The target is a DndE family protein from Erysipelotrichales, or possibly one domain of it.

Target sequence: MVQRIKISNKATDYLDKMQNKLHLSSKAAILRICISLSLNDSTLLNGTFLYDNNNGFDISLDTLFGDYSVFFEGLIKNHYKKEMTDKEYVEQVIGHIERGIVILYGEFATTNTTHELIKRLVDDYR

The site is largely helical, with aliphatic and aromatic side chains interspersed with charged and polar ones. The binder is a 126-residue nanobody, and residues are numbered sequentially along each chain rather than by an antibody scheme.

Starting design: QVQLQESGGGLVQAGGSLRLSCAASERIDSLGAIGWFRQGPGKEREFAAAILIFFDFTYYADSVKGRFTISRDNDKNTVYLQMNSLKPDDTAVYYCAALRSGRLSLLVNPSGYDYWGQGTQVTVSS

Computed backbone of the complex, before any changes:
Amino acid sequence: MVQRIKISNKATDYLDKMQNKLHLSSKAAILRICISLSLNDSTLLNGTFLYDNNNGFDISLDTLFGDYSVFFEGLIKNHYKKEMTDKEYVEQVIGHIERGIVILYGEFATTNTTHELIKRLVDDYR
Amino acid sequence: QVQLQESGGGLVQAGGSLRLSCAASERIDSLGAIGWFRQGPGKEREFAAAILIFFDFTYYADSVKGRFTISRDNDKNTVYLQMNSLKPDDTAVYYCAALRSGRLSLLVNPSGYDYWGQGTQVTVSS
Repeated sequence: MVQRIKISNKATDYLDKMQNKLHLSSKAAILRICISLSLNDSTLLNGTFLYDNNNGFDISLDTLFGDYSVFFEGLIKNHYKKEMTDKEYVEQVIGHIERGIVILYGEFATTNTTHELIKRLVDDYR
Repeated sequence: QVQLQESGGGLVQAGGSLRLSCAASERIDSLGAIGWFRQGPGKEREFAAAILIFFDFTYYADSVKGRFTISRDNDKNTVYLQMNSLKPDDTAVYYCAALRSGRLSLLVNPSGYDYWGQGTQVTVSS
């Protein structure tokens, strides 16, 4: 069974703005960066980011992760150091997107190219 | 265990071009990033360029941006570094390296990379 996720309307707006300004061909790639940024934060997600009543952008986990699904699943589960149900895993994926897209959009606001954005992220998280 | 093999180094006049290749022993889409580092005479190993496999981006050191282009061929498990407008300061041993995790915080740090090639010499004459 292929699982799907939806993100918030606000996250969808950020995603669309970043994709359009940076001329990116893949929303999934942006969302993977968001998850990676969120997992750099050692704190676990709070309830604000685990809200599952979202009506925005819809994507399957297969499309989101592509060939990297085993890696991202391992990354998320190791971050919490415990077993997760499939429902808990999906909730964590959504939550890490929601937290990470706020981080990424914050860096995006002062950049004009993808290279500038990546440089900002590399410099800020050394 | 990933094994990496560089090729394509040599002697070239200033203003000339070379293309380096990095052949990997496994599928490159199972690696988070592949980077090129270089070590000039009497210098420390420094970051030149990377392809961020998990995120579909390329990233360059300021000293090579606009002159070097990194690309990949998944069917050949090979990453390429096209080096144009070469300068004597580009003289170095060029190393290919793989970062399995793809973590942005480690992208430019040679000590963060998991696997390394043996290097290929590039010499740019005046």

All the structures and binding outcomes here are computed, and none comes from a laboratory measurement.

In the starting design, which is the first running best, the nanobody's CDR2 lies across target R32, I33, Y68 and F71 and extends to the helix bearing H115 and I118. CDR3 reaches target N40, L121 and V122, while CDR1 sits near target D67.

## Mutant 1

What does L104->I in CDR3 do to predicted binding?

Prediction: The mutant is predicted to bind far better than the starting design. Binder L104 rests against target L121, and isoleucine keeps that contact while also reaching target I33. Nearby, binder R103 now packs against target N40. Moving the side chain's branch closer to the backbone probably gives a closer fit between these hydrophobic target residues. This becomes the running best.

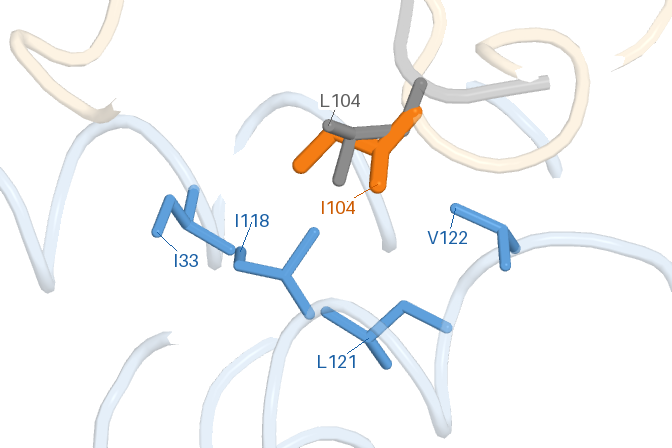
L104->I beside target I33, I118, L121 and V122, with the old side chain gray, the new one orange and target residues blue. In every panel, a dashed line is a polar contact in that particular model; the discussion ignores those that don't recur across predictions.

## Mutant 2

How does F54->V/R103->L/I104->Y, spanning CDR2 and CDR3, compare with the running best?

Prediction: It is predicted to bind far worse. In the running best, binder F54 lies against target Y68 and F71, binder R103 hydrogen-bonds to target N40, and binder I104 touches target I33 and L121. The mutant cannot be placed reliably on the target, so its contacts are unknown. A lost ring, a lost polar group or crowding by tyrosine could each contribute. None of the mutations is kept.

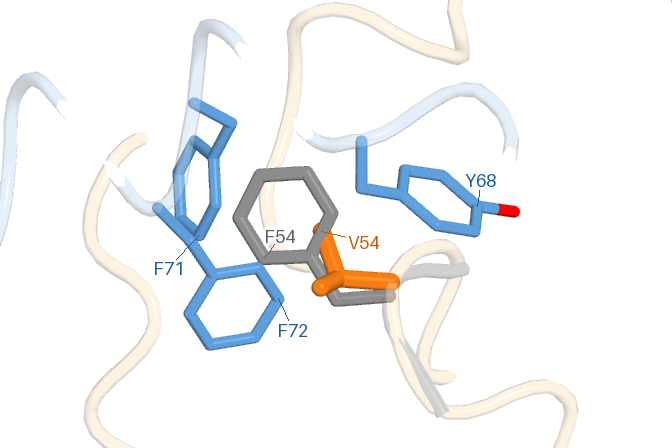
F54->V, shown with target Y68, F71 and F72.

## Mutant 3

What follows from exchanging one isomer for another in CDR2 with I53->L?

Prediction: Binding is predicted to be worse, and the running best stands. Both residues make a backbone hydrogen bond to target Y68, but only isoleucine also packs against it. Leucine is similarly hydrophobic, so the cost in this setting likely comes from shape.

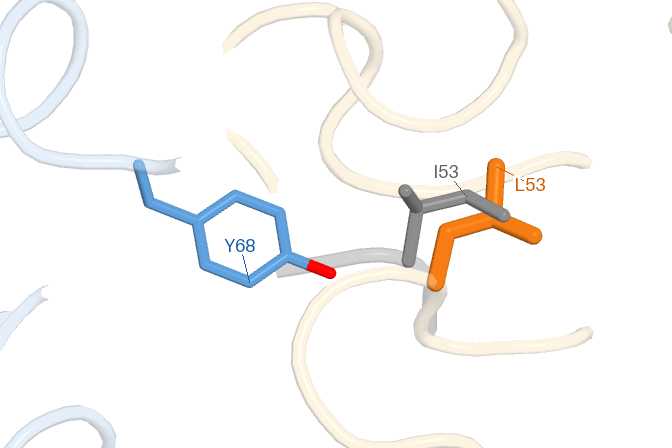
I53->L next to target Y68.

## Mutant 4

How does the nanobody respond to R103->N in CDR3?

Prediction: It is predicted to bind about as well as before. Arginine both hydrogen-bonds to target N40 and lies against it, whereas the shorter, neutral asparagine retains just the hydrogen bond. Arginine's length and charge therefore seem to add little here. The running best keeps R103.

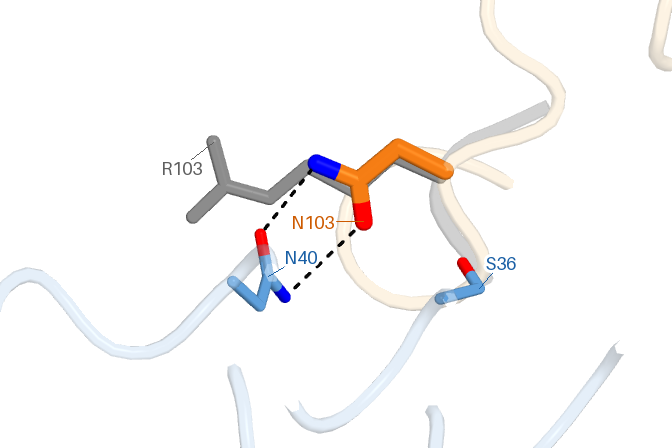
R103->N with target S36 and N40.

## Mutant 5

D29->S removes a negative charge from CDR1. What is the expected effect?

Prediction: This mutant is predicted to bind worse. Binder D29 sits near the like charge of target D67, and serine removes that pairing while gaining contact with target Y68. Those local changes look favorable and do not explain the result. The cost may lie in CDR3, where binder R103 no longer packs against target N40 and binder I104 loses target I33. The running best is unchanged.

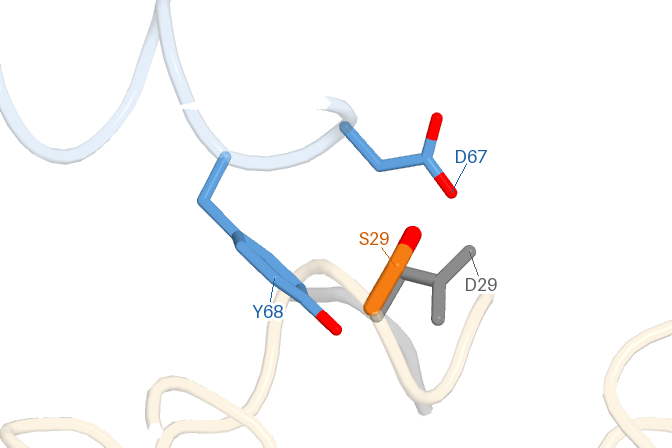
D29->S near target D67 and Y68.

## Mutant 6

Where does R27->G in CDR1 leave the design?

Prediction: Predicted binding is essentially unchanged. Neither arginine nor glycine has a lasting contact with the target, which plausibly explains why so different a residue is tolerated. Binder D29 gains contact with target Y68 without evident benefit, and the mutation is not carried forward.

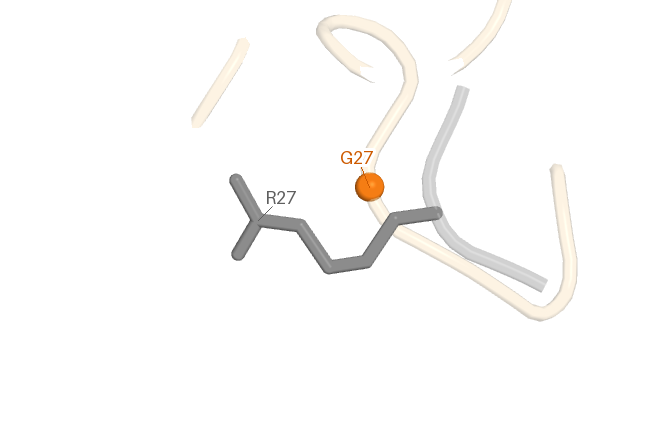
R27->G, with no target residue near enough to be drawn.

## Mutant 7

What is the combined effect of F55->A/Y59->H/S111->A in CDR2 and CDR3?

Prediction: The combination is predicted to bind worse and is set aside. Binder F55 covers target R32, I33 and S36, of which alanine reaches only I33. Binder Y59 lies along target H115, I118 and K119, of which histidine keeps only I118. Binder position 111 has no consistent contact in either form.

Elsewhere, binder D56 loses its salt bridge to target R32, binder F57 loses target I33, and binder Y60 loses its backbone hydrogen bond to target H115. Binder F54 gains packing against target R32 and S36, and binder D29 against target Y68, apparently too little to compensate. A thinner CDR2 surface is a likely cause, though no single mutation can be blamed.

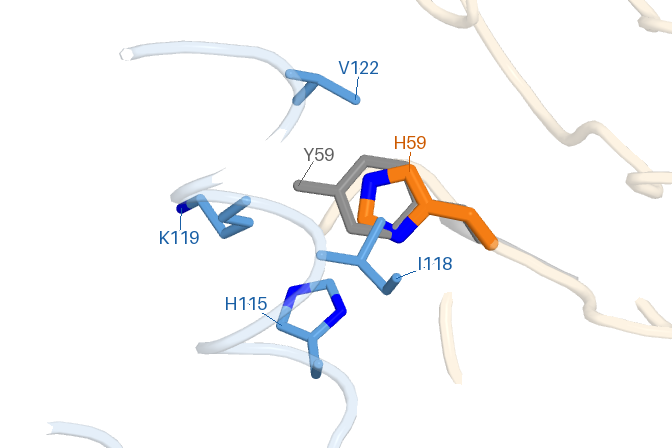
Y59->H with target H115, I118, K119 and V122.

## Mutant 8

How does I53->L/F55->T/S105->G, in CDR2 and CDR3, fare?

Prediction: It is predicted to bind far better, and all three mutations enter the running best. Binder L53 again keeps the backbone hydrogen bond to target Y68 without the packing. Binder T55 touches target A29 and I33, giving up the old ring's contacts with R32 and S36. In CDR3, S105 had a backbone-to-backbone hydrogen bond with target D123, whereas glycine only grazes target V122, Y125 and R126.

Binder F54 now packs against target R32, and binder D29 against target D67 and Y68. The salt bridges from binder D56 and D62 to target R32 and K119, respectively, disappear, as does binder I104's contact with target I33. A smaller residue at 55 and a flexible one at 105 may let the loops settle differently, but their contributions cannot be separated. Notably, I53->L was unfavorable alone.

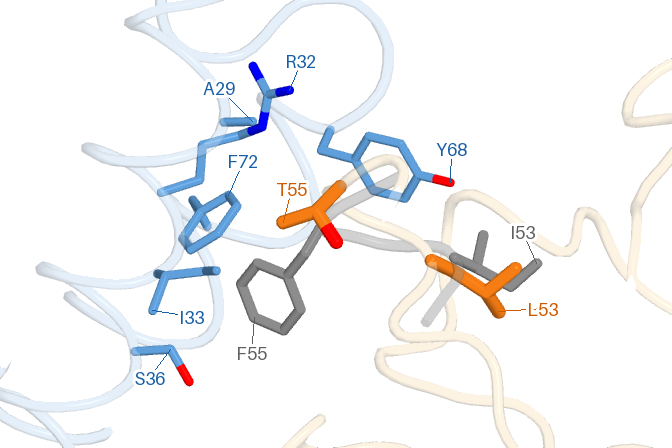
F55->T and I53->L among target A29, R32, I33, S36, Y68 and F72.

## Mutant 9

What happens with F54->G/I104->H/G105->F in CDR2 and CDR3?

Prediction: Far worse binding is predicted, and no dependable arrangement of the complex emerges. In the running best, binder F54 nestles among target R32, I33, S36, Y68, F71 and F72, and binder I104 meets target L37 and L121. Glycine would empty the first pocket, histidine would bring polarity to the second patch, and phenylalanine at binder position 105 might crowd the target's C-terminal end. Any of these could matter, and all are discarded.

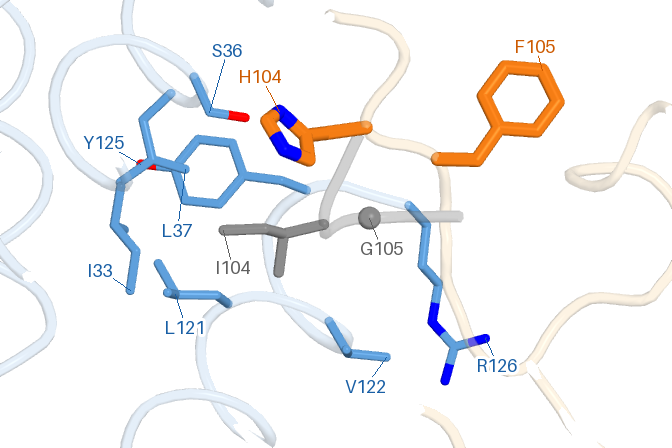
I104->H and G105->F laid onto the earlier design's pose, with target I33, S36, L37, L121, V122, Y125 and R126.

## Mutant 10

D29->Y/F54->L/L107->F alters every CDR. How does it compare?

Prediction: The mutant is predicted to bind far worse, so the running best stays. Before the change, binder D29 touches target D67 and Y68, binder F54 fills its pocket, and binder L107 leans on target V122. Afterward, the nanobody's placement is too uncertain to assign contacts. Leucine may be a poor substitute for the flat ring, although the added bulk at the other positions could also interfere.

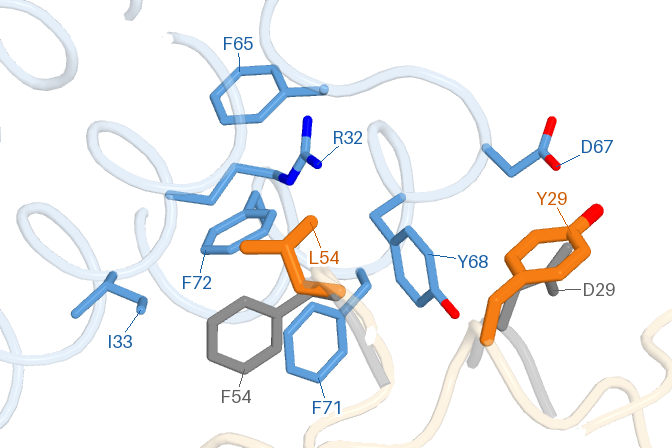
F54->L and D29->Y overlaid on the earlier design's pose, near target R32, I33, D67, Y68, F71 and F72.

## Mutant 11

What is expected of D29->S/T55->V/G102->A, with a mutation in each CDR?

Prediction: It is predicted to bind worse. Binder S29 still touches target D67 and Y68, and binder V55 still touches target A29 and I33. Binder G102 only brushes target S36, while alanine packs against both S36 and F71. Binder I104 gains target V122, but binder F54 loses target I33, and binder F57 loses target L24 and I33. The gains in CDR3 may come at the expense of CDR2's aromatic packing, though the responsible mutation is unclear. The set is not adopted.

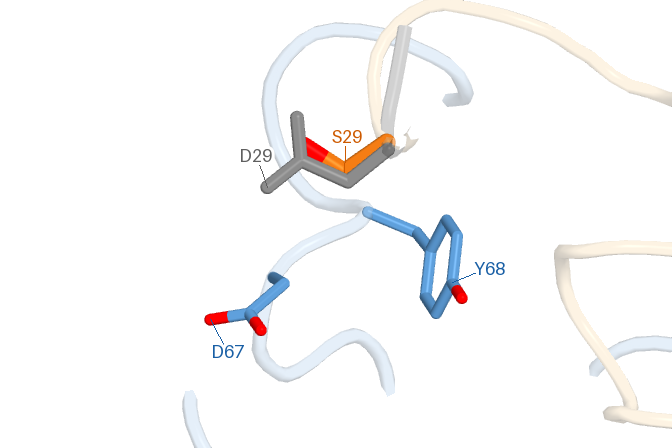
D29->S beside target D67 and Y68.

## Mutant 12

F54->Y adds a hydroxyl group to a CDR2 ring. What difference does it make?

Prediction: With this change alone, the nanobody is predicted to bind far worse. Binder F54 makes a backbone hydrogen bond to target R32, and its neighbors include target I33, Y68, F71 and F72. The tyrosine mutant yields no trustworthy bound structure. The largely nonpolar pocket probably lacks either room or a hydrogen-bond partner for the hydroxyl. F54 stays in the running best.

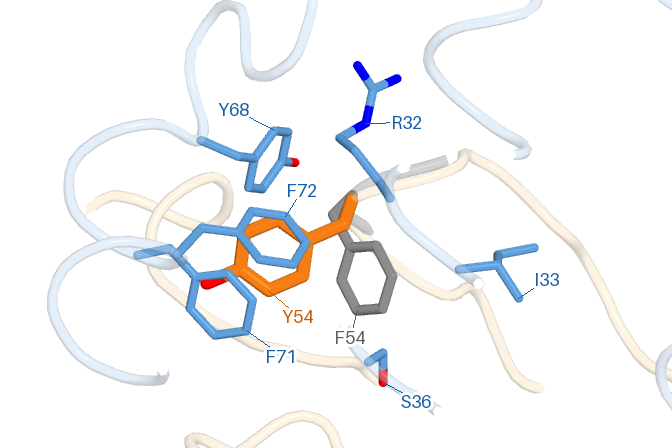
F54->Y placed on the earlier design's pose, among target R32, I33, S36, Y68, F71 and F72.

## Mutant 13

How does D29->S/S101->N/V108->S, in CDR1 and CDR3, turn out?

Prediction: This mutant is predicted to bind better and becomes the running best. Binder S29 keeps the contacts with target D67 and Y68 without aspartate's like charge. Binder N101, like the serine before it, only skims target F71 and L75, and binder S108 has just a glancing contact with target V122, where valine packed. Binder Y59 now reaches that same V122, and binder G102 gains a backbone hydrogen bond to target S36, while binder R103 loses its hydrogen bond to target N40.

Relief of charge repulsion may help, but D29->S was unfavorable alone in mutant 5 and was part of the unfavorable mutant 11. The gain is best assigned to this combination as a whole.

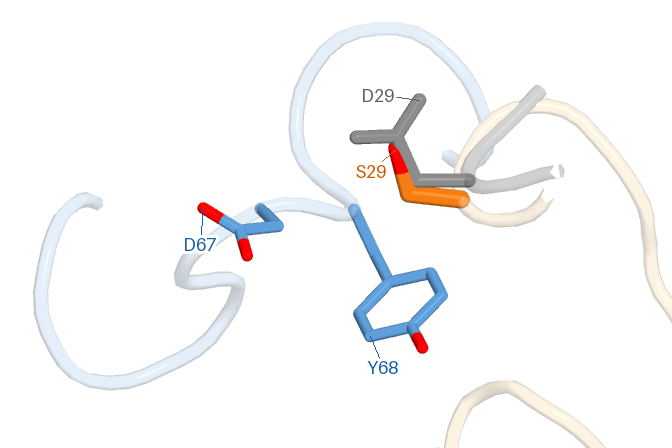
D29->S with target D67 and Y68.

## Mutant 14

What does F54->V in CDR2 do by itself?

Prediction: Binding is predicted to be far worse, and the mutation is dropped. Binder F54 spans the pocket from target R32, I33 and S36 to Y68, F71 and F72, whereas with valine no reliable placement is found. Valine is hydrophobic but presumably too short to fill that space, and it has no ring to set against the target's aromatics.

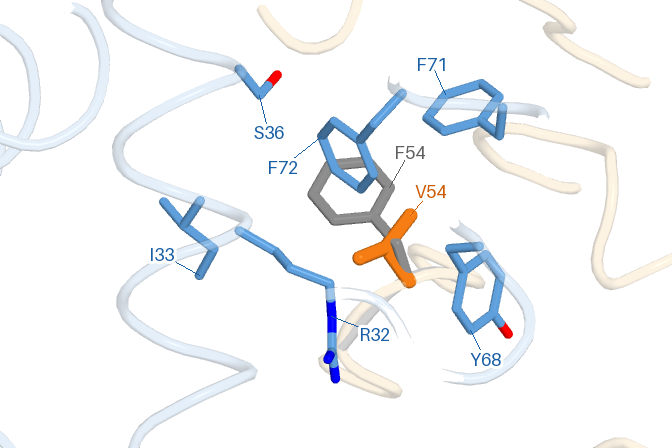
F54->V superimposed on the earlier design's pose, with target R32, I33, S36, Y68, F71 and F72.

## Mutant 15

What results from F54->Q/Y59->F/S108->W in CDR2 and CDR3?

Prediction: The nanobody is predicted to bind far worse, and it sits differently on the target. Binder Q54 touches target T110 instead of the aromatic pocket. Binder position 59 trades target H115, I118, K119 and V122 for F49 and V102. Binder W108 meets target T43, F49, R99 and I103, whereas serine lightly touched V122. Losing the F54 ring may release the original arrangement while tryptophan favors another patch, but neither effect is isolated. The running best is retained.

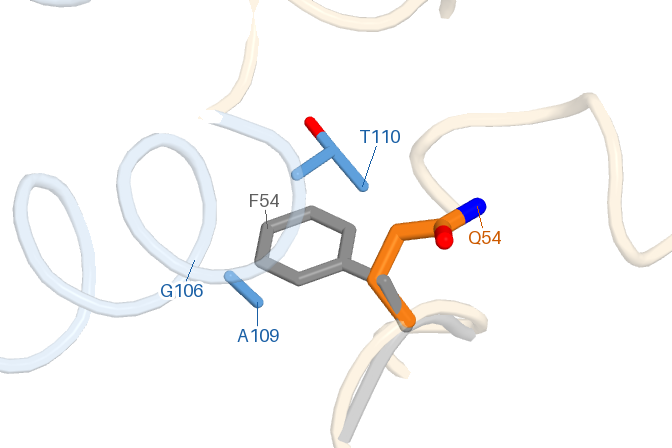
F54->Q with the old binder laid onto the new pose, near target G106, A109 and T110.

## The final design

The overall best is mutant 13, which is predicted to bind far better than the start and has a confidently modelled interface. It carries D29->S/I53->L/F55->T/S101->N/L104->I/S105->G/V108->S.

Final sequence: QVQLQESGGGLVQAGGSLRLSCAASERISSLGAIGWFRQGPGKEREFAAAILLFTDFTYYADSVKGRFTISRDNDKNTVYLQMNSLKPDDTAVYYCAALRNGRIGLLSNPSGYDYWGQGTQVTVSS

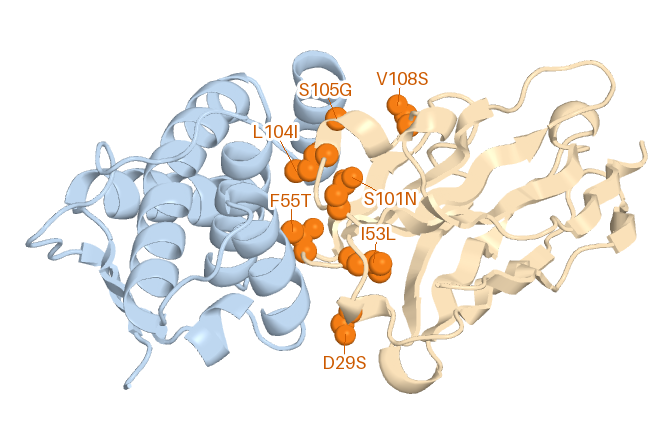
The whole final complex, with the target pale blue, the binder pale orange and side chains that differ from the start as orange spheres.

## What this target wants

Above all, the predictions favor phenylalanine at binder position 54, in the pocket formed by target R32, I33, S36, Y68, F71 and F72. Every mutant that replaces it is predicted to bind far worse, including those with only tyrosine or valine substituted. They also favor isoleucine over leucine at binder position 104, which ends up against target L37 and L121.

Around these, binder F57 and Y59 lay aromatic rings along the target helix bearing I118, and binder L107 covers target V122. Backbone hydrogen bonds link binder L53, F54, Y60 and G102 to target Y68, R32, H115 and S36, respectively. Small residues at binder positions 29, 55, 105 and 108 suit the final design, but are supported only in combination. Arginine at binder position 27 or 103 appears dispensable, as do the starting salt bridges.

The predictions argue against altering binder F54 and, less firmly because other mutations came along, against histidine or tyrosine at 104 or a smaller ring at 59. Overall they favor closely fitted nonpolar side chains supported by backbone hydrogen bonds.